Substitutions in a minibinder against a lysine-specific demethylase-like protein

The target was a lysine-specific demethylase-like domain-containing protein from Sauria, possibly a single domain of it.

Target sequence: MMNALKMRAESYNEWASNVNEALEAKVNNKRSLINFKALIEESEMKKFPDNDLLRHLRLVTQDADKCASVAQQLLNGKRQTRYRSGGGKCPNQLTVNELRLFVRQLYALPCVLSQTPLLKVTGKEHKCLP

Starting binder sequence: NESEEEEEAEEESREIFRRLTRLVNNARVSKEELYNLIMEYLDSLERRSGFISRRIAVILIRFILRFMYQ

Structure prediction before any mutation:
Amino acid sequence: MMNALKMRAESYNEWASNVNEALEAKVNNKRSLINFKALIEESEMKKFPDNDLLRHLRLVTQDADKCASVAQQLLNGKRQTRYRSGGGKCPNQLTVNELRLFVRQLYALPCVLSQTPLLKVTGKEHKCLP
Amino acid sequence: NESEEEEEAEEESREIFRRLTRLVNNARVSKEELYNLIMEYLDSLERRSGFISRRIAVILIRFILRFMYQ
Repeated sequence: MMNALKMRAESYNEWASNVNEALEAKVNNKRSLINFKALIEESEMKKFPDNDLLRHLRLVTQDADKCASVAQQLLNGKRQTRYRSGGGKCPNQLTVNELRLFVRQLYALPCVLSQTPLLKVTGKEHKCLP
Repeated sequence: NESEEEEEAEEESREIFRRLTRLVNNARVSKEELYNLIMEYLDSLERRSGFISRRIAVILIRFILRFMYQ
């Protein structure tokens, strides 16, 4: 009985420490979105309590997923405007304010959006002349 | 006067974008410097039209995402 409770407490503490380190990582040490998802999966497999820390991890991961989806839509040319009036216009342009807010979100993410098709496209087209 | 003012704003934006390109090609790119320069570029575009082409937006997003690979 005591060994099982001690092992479960140690398992939770190790997981919680990893989550706190991931959420608090500095820009140079940010971990991948894949790692964040793996931490969530571990909590589900081990049935850790749905406390404030796990809810925070999920919220951050959800925000990162939204940013990745928006970035991929922009890179693929499928980003639609919020306003779809009778104009029916497919935006060839974004407002500067829309992009500013999005770039702030990307920069503020606690994780890196690594290992995605969007990043491979980024690496190939950086030589584009203005 | 408006034509002269527009030309100066275009030159400002072009100059900032050239600085961005040089910074990104530097092997020791500071993430903060890149972010600040991108924001400076966006501020210059706000002073002009307040719009950015999808092509240029994609380039800027690629610059930021390149940094998130460490």

All structures and outcomes described here were predicted by computer, and none was checked by experiment.

The first design carried F17L/I52P. Binder F17 had no stable target contact, while strand residue I52 formed a backbone hydrogen bond with target L94 and packed against L94 and L99. The pair was computed to be unfavorable relative to the start. P52 touched target T95, V96 and L99 but lost the hydrogen bond. Proline has no backbone NH, so it probably disrupted the strand pairing.

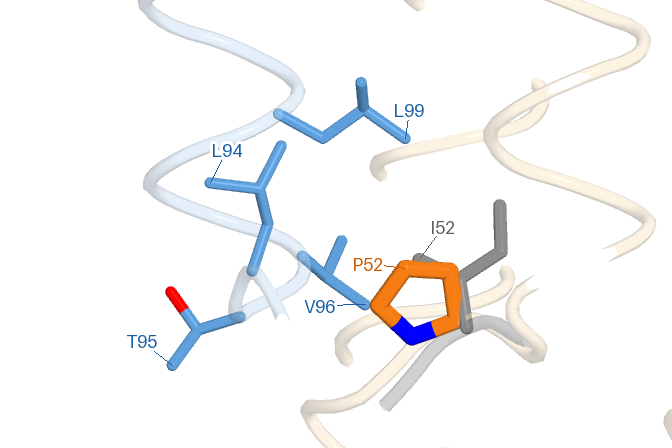
I52P beside target L94, T95, V96 and L99, with the old side chain gray, the new one orange and target residues blue. Throughout, dashed lines are the polar contacts of just the one model drawn; only those that persist from model to model count as bonds in the text.

In E32G/D43S/S53A, binder D43 had formed a salt bridge with target R100, while E32 and S53 had only grazed the target. The calculation strongly disfavored this design, and no reliable binding arrangement emerged. Loss of the salt bridge or a helix-weakening glycine could have contributed.

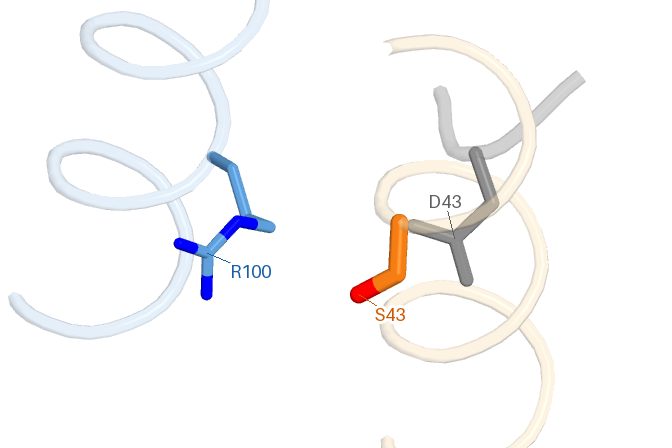
D43S beside target R100.

Y35W/V58R/R62N altered two binder helices. Y35 had contacted target V103, R104 and Y107, V58 and R62 had touched target L75, and R62 had also paired with target E125. The computed effect was neutral. The binder shifted, W35 retained target V103 and Y107, and R58 took over the E125 salt bridge, perhaps compensating for the lost arginine.

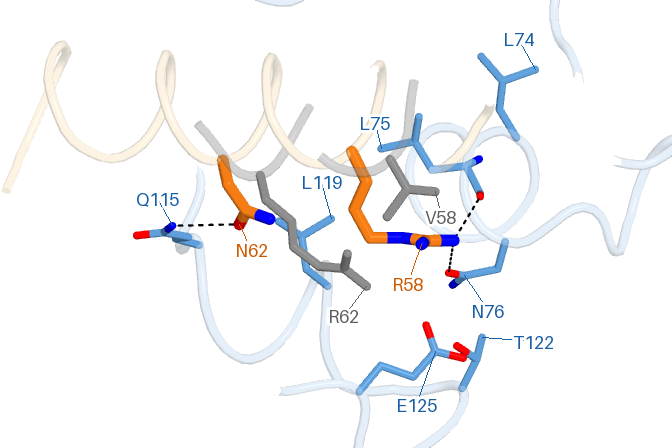
R62N and V58R near target L75, N76, Q115 and E125.

F51R/R62S/M68I replaced the binder's F51, which lay against target Q93 and T95, its salt-bridging R62, and its M68, which touched target V112. The calculation showed no clear preference. R51 kept target Q93, I68 reached target Y107, and S62 had no lasting contact, suggesting that the E125 salt bridge was dispensable.

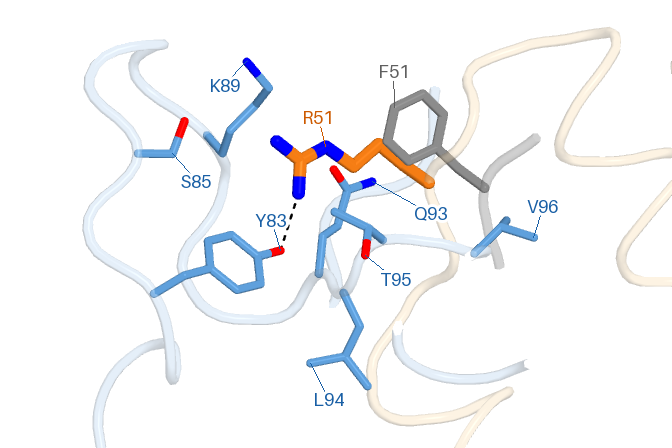
F51R beside target Q93, L94 and T95.

Before K31L/L42V, binder K31 hydrogen-bonded to the backbone of target V27, and L42 packed against target V96, L99 and R100. These substitutions were also computed to be neutral. L31 traded the hydrogen bond for contact with target Y107, and V42 kept all three partners, so a smaller aliphatic residue apparently sufficed.

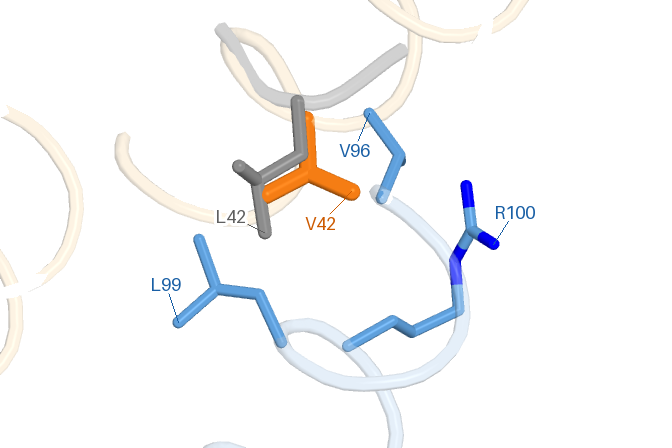
L42V beside target V96, L99 and R100.

F51D/L60M changed the binder phenylalanine on target Q93 and T95 and a leucine that brushed target L99. The design was disfavored by the calculation. D51 gained a salt bridge with target K89 but lost both packing contacts, while M60 remained marginal. Aspartate's short side chain and poor strand propensity may have outweighed the charge pair.

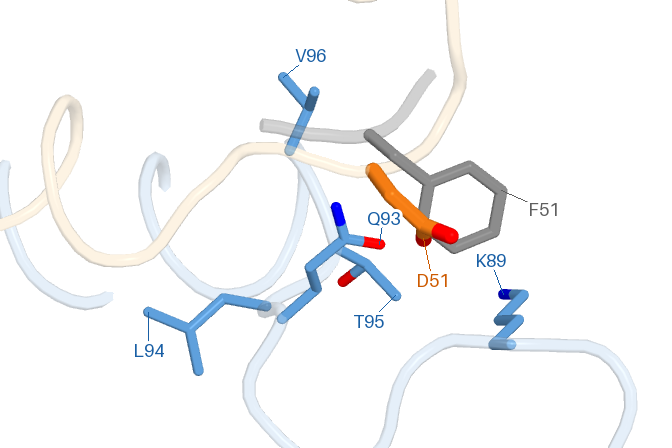
F51D near target K89, Q93 and T95.

R55H/I59F involved binder R55, which skimmed target L129, and I59, which had no persistent contact. The computed outcome was essentially unchanged. Neither new residue engaged the target any further, and the starting binder remained the running best.

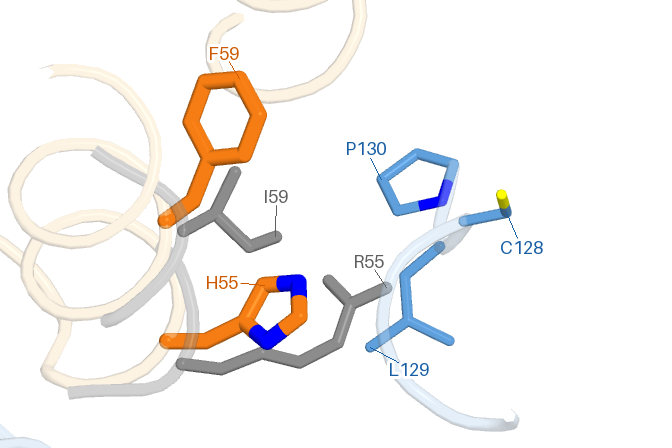
R55H and I59F near target C128, L129 and P130.

M68I/Y69N lay near the binder's C terminus. M68 had touched target V112, and Y69 had packed against target S114 and L119 and hydrogen-bonded to the Q115 backbone. This pair was computed to be favorable and became the running best. I68 moved to target Y107, and N69 to target V112. The smaller residue at 69 may have let the binder's end settle better, although Y69N was never tested alone.

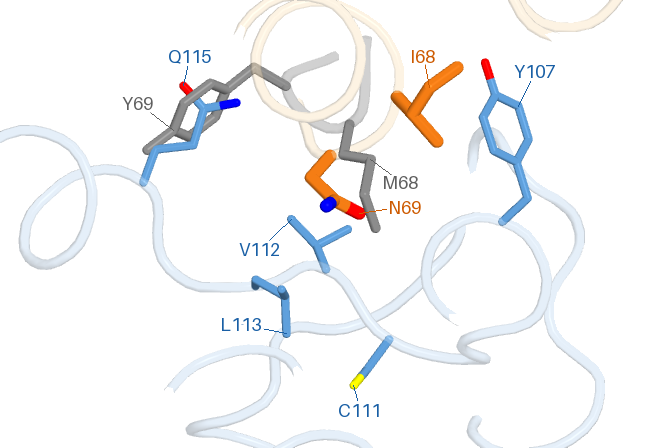
Y69N and M68I near target Y107, V112 and Q115, with the old binder superimposed on the new pose.

Y35D/R62Q/L65I was made on this new background, where binder Y35 covered target V103, R104 and Y107, R62 touched target L75, and L65 grazed target L75 and L113. It was computed to be strongly unfavorable. D35 formed a salt bridge with target R104 but lost V103, Q62 left target L75, and I65 touched target L118. Since tryptophan had been tolerated at 35, losing the aromatic ring was a plausible cause.

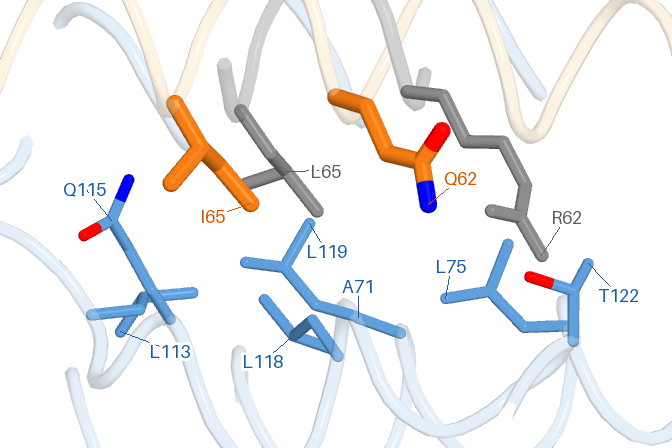
L65I and R62Q near target L75, L113 and L118.

I52V/I61L/Q70S changed binder I52 on target L94 and L99, I61 on target L74, L99 and F102, and Q70 at the edge of target V112. The calculation favored the combination, which became the running best. V52 preserved the backbone bond to target L94 and packed against V96 and L99, while L61 contacted target A71, L74 and L75. S70 stayed peripheral, but binder N69 gained backbone bonds to target L113 and S114. Hydrophobic repacking or better terminal anchoring could explain the gain.

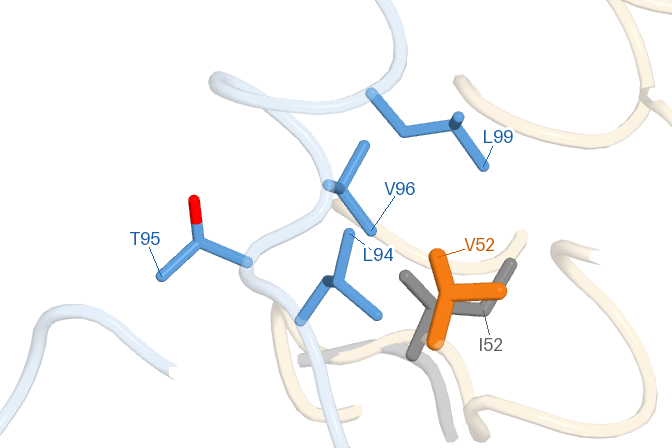
I52V beside target L94, V96 and L99.

In N1S/F17R/L42F, only binder L42 had steadily contacted the target, at L99 and R100. The design was strongly disfavored by the calculation. F42 added target V96 and V103, but binder M39 lost target R104, and N69 lost its bonds to target L106 and L113. The ring may have displaced the binder, and R17 may have disturbed its own fold.

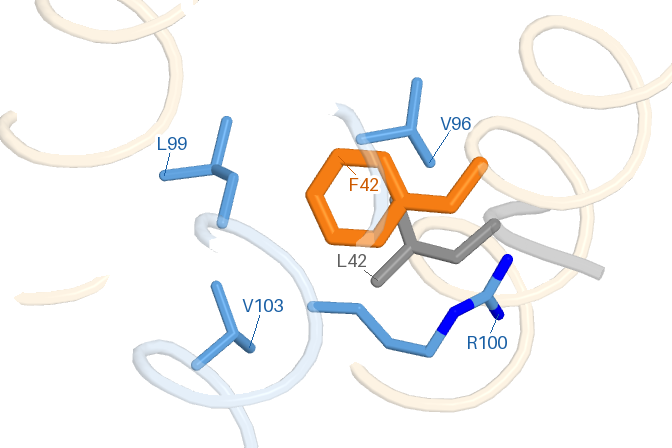
L42F beside target V96, L99, R100 and V103.

L34K/F51R replaced binder L34, which had no steady contact, and F51, which rested on target Q93 and T95. The calculation found little difference. K34 stayed off the interface and R51 again kept target Q93, suggesting that a long side chain could stand in for the ring.

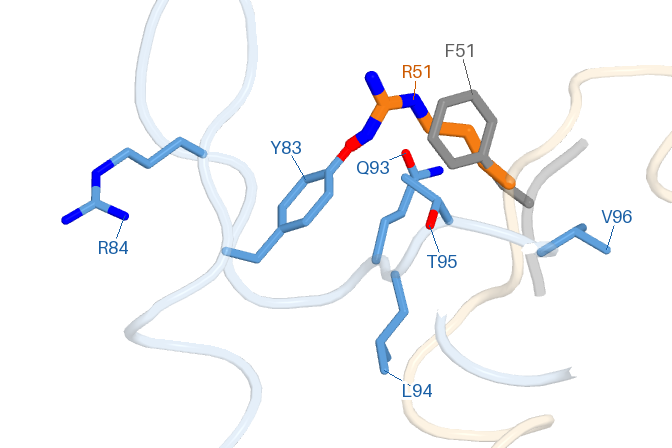
F51R near target Q93, T95 and V96.

R54A/R62S removed two binder arginines. R54 had hydrogen-bonded to the backbones of target L74 and N92, and R62 had packed against target L75. The result was computed to be unfavorable. A54 touched target N92 but lost both bonds, and S62 barely reached the target. Because R62S had been tolerated earlier, R54A was the likelier cause.

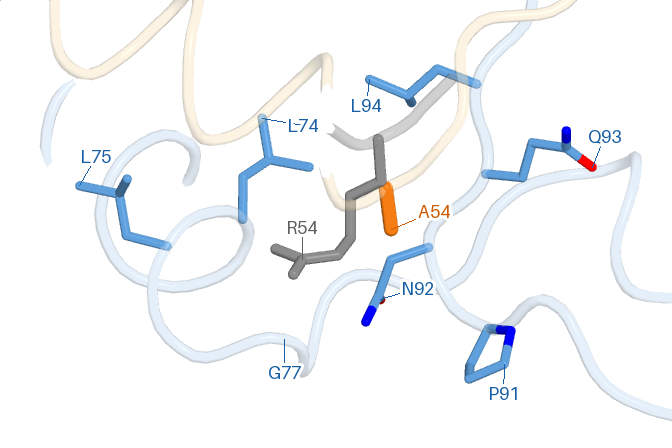
R54A near target L74, G77 and N92.

K31F/L65M changed binder K31, hydrogen-bonded to target V27, and L65, packed against target L113. The calculation disfavored it by a wide margin. F31 lost the bond and added target Y107, M65 added target L118, and binder I68 moved from target Y107 to V112. Leucine at 31 had been tolerated without that bond, so crowding by the ring or a poorer fit at 65 seemed more likely explanations.

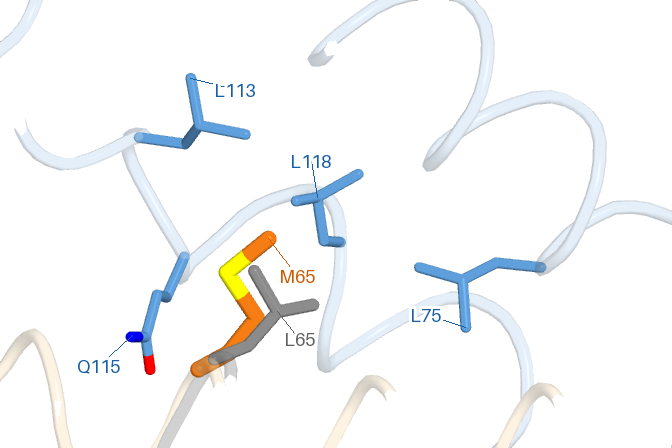
L65M near target L75, L113 and L118.

L42F/S70R replaced the binder leucine on target L99 and R100 and the serine that skimmed target V112 and S114. It was computed to be unfavorable. R70 had no stable partner. F42 again broadened its own contacts while binder M39 lost target R104 and N69 lost target L106, consistent with excess bulk.

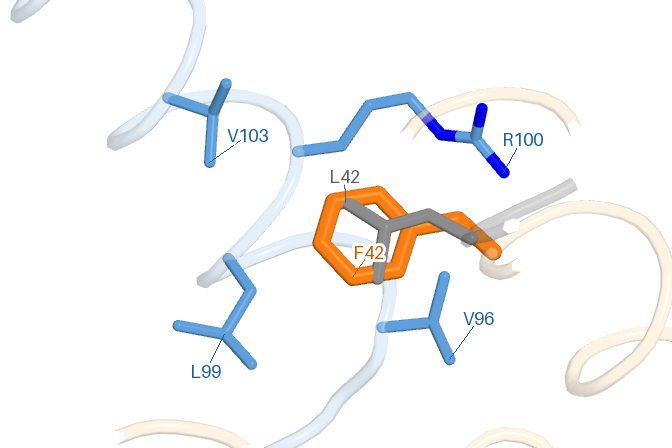
L42F with target V96, L99, R100 and V103.

V52W/S53N altered the binder strand, where V52 bonded to target L94 and packed against V96 and L99, and S53 grazed target N92 and Q93. The computed effect was strongly unfavorable. W52 reached target T81 and N53 brushed it, but the backbone bonds from binder 52 to target L94 and from binder G50 to target V96 disappeared. Tryptophan probably pried the strands apart.

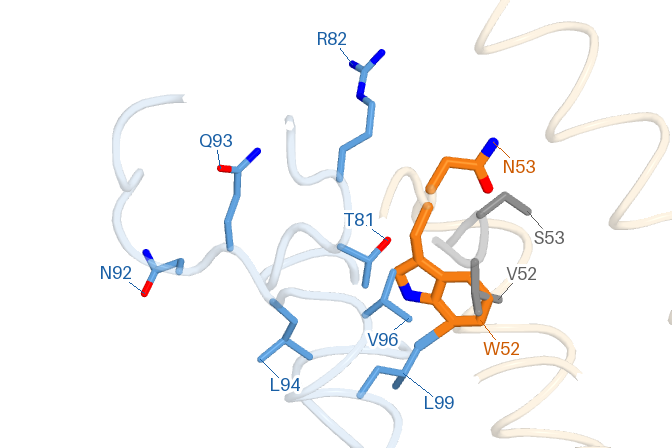
V52W and S53N near target T81, L94, V96 and L99.

L42F/F51R/V58A changed binder L42 on target L99 and R100, F51 on target Q93 and T95, and V58 on target L75. The design was disfavored by the calculation. R51 kept target Q93 and A58 kept L75, whereas F42 spread as before and binder I64 and N69 lost target L106. L42F was never isolated, but its presence in three disfavored designs made it the main suspect.

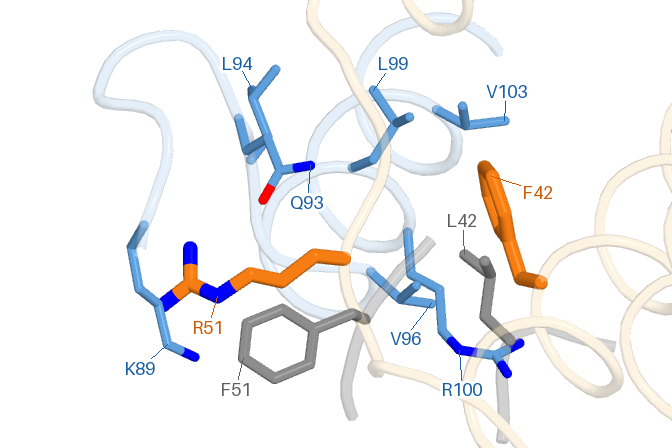
F51R and L42F near target Q93, V96, L99, R100 and V103.

The best design overall carried I52V/I61L/M68I/Y69N/Q70S. It was computed to be far more favorable than the start, with a confidently predicted interface.

Final binder sequence: NESEEEEEAEEESREIFRRLTRLVNNARVSKEELYNLIMEYLDSLERRSGFVSRRIAVILLRFILRFINS

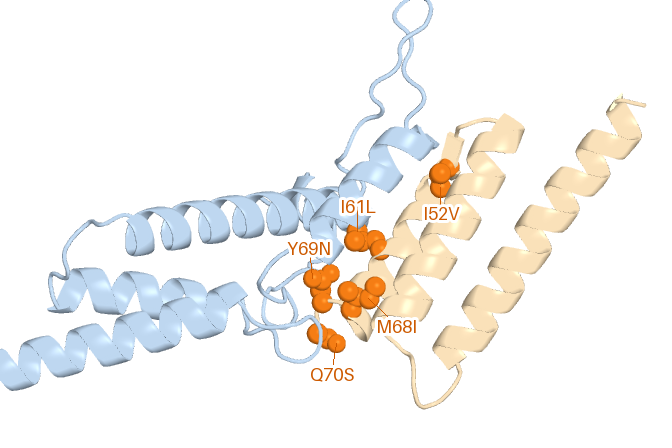
The final complex, with the target pale blue, the binder pale orange and side chains that differ from the start as orange spheres.

Overall, the predictions favored a binder strand whose backbone at G50 and position 52 paired with target V96 and L94, with a compact branched residue at 52 and phenylalanine or arginine at 51. They favored an aromatic residue at binder 35 over target V103 and Y107, a modest aliphatic residue at 42 against target L99, and leucines at 61 and 65 against target L74, L75 and L113. The best design also kept binder D43 paired with target R100 and R54 bonded to the target L74 backbone, and placed I68 on target Y107 and N69 along target L113 and S114.

The predictions argued against proline or tryptophan at binder 52, phenylalanine at 42 and aspartate at 35 or 51, although each was tested only alongside other substitutions. Added contacts or salt bridges were not enough when backbone pairing or neighboring packing was lost.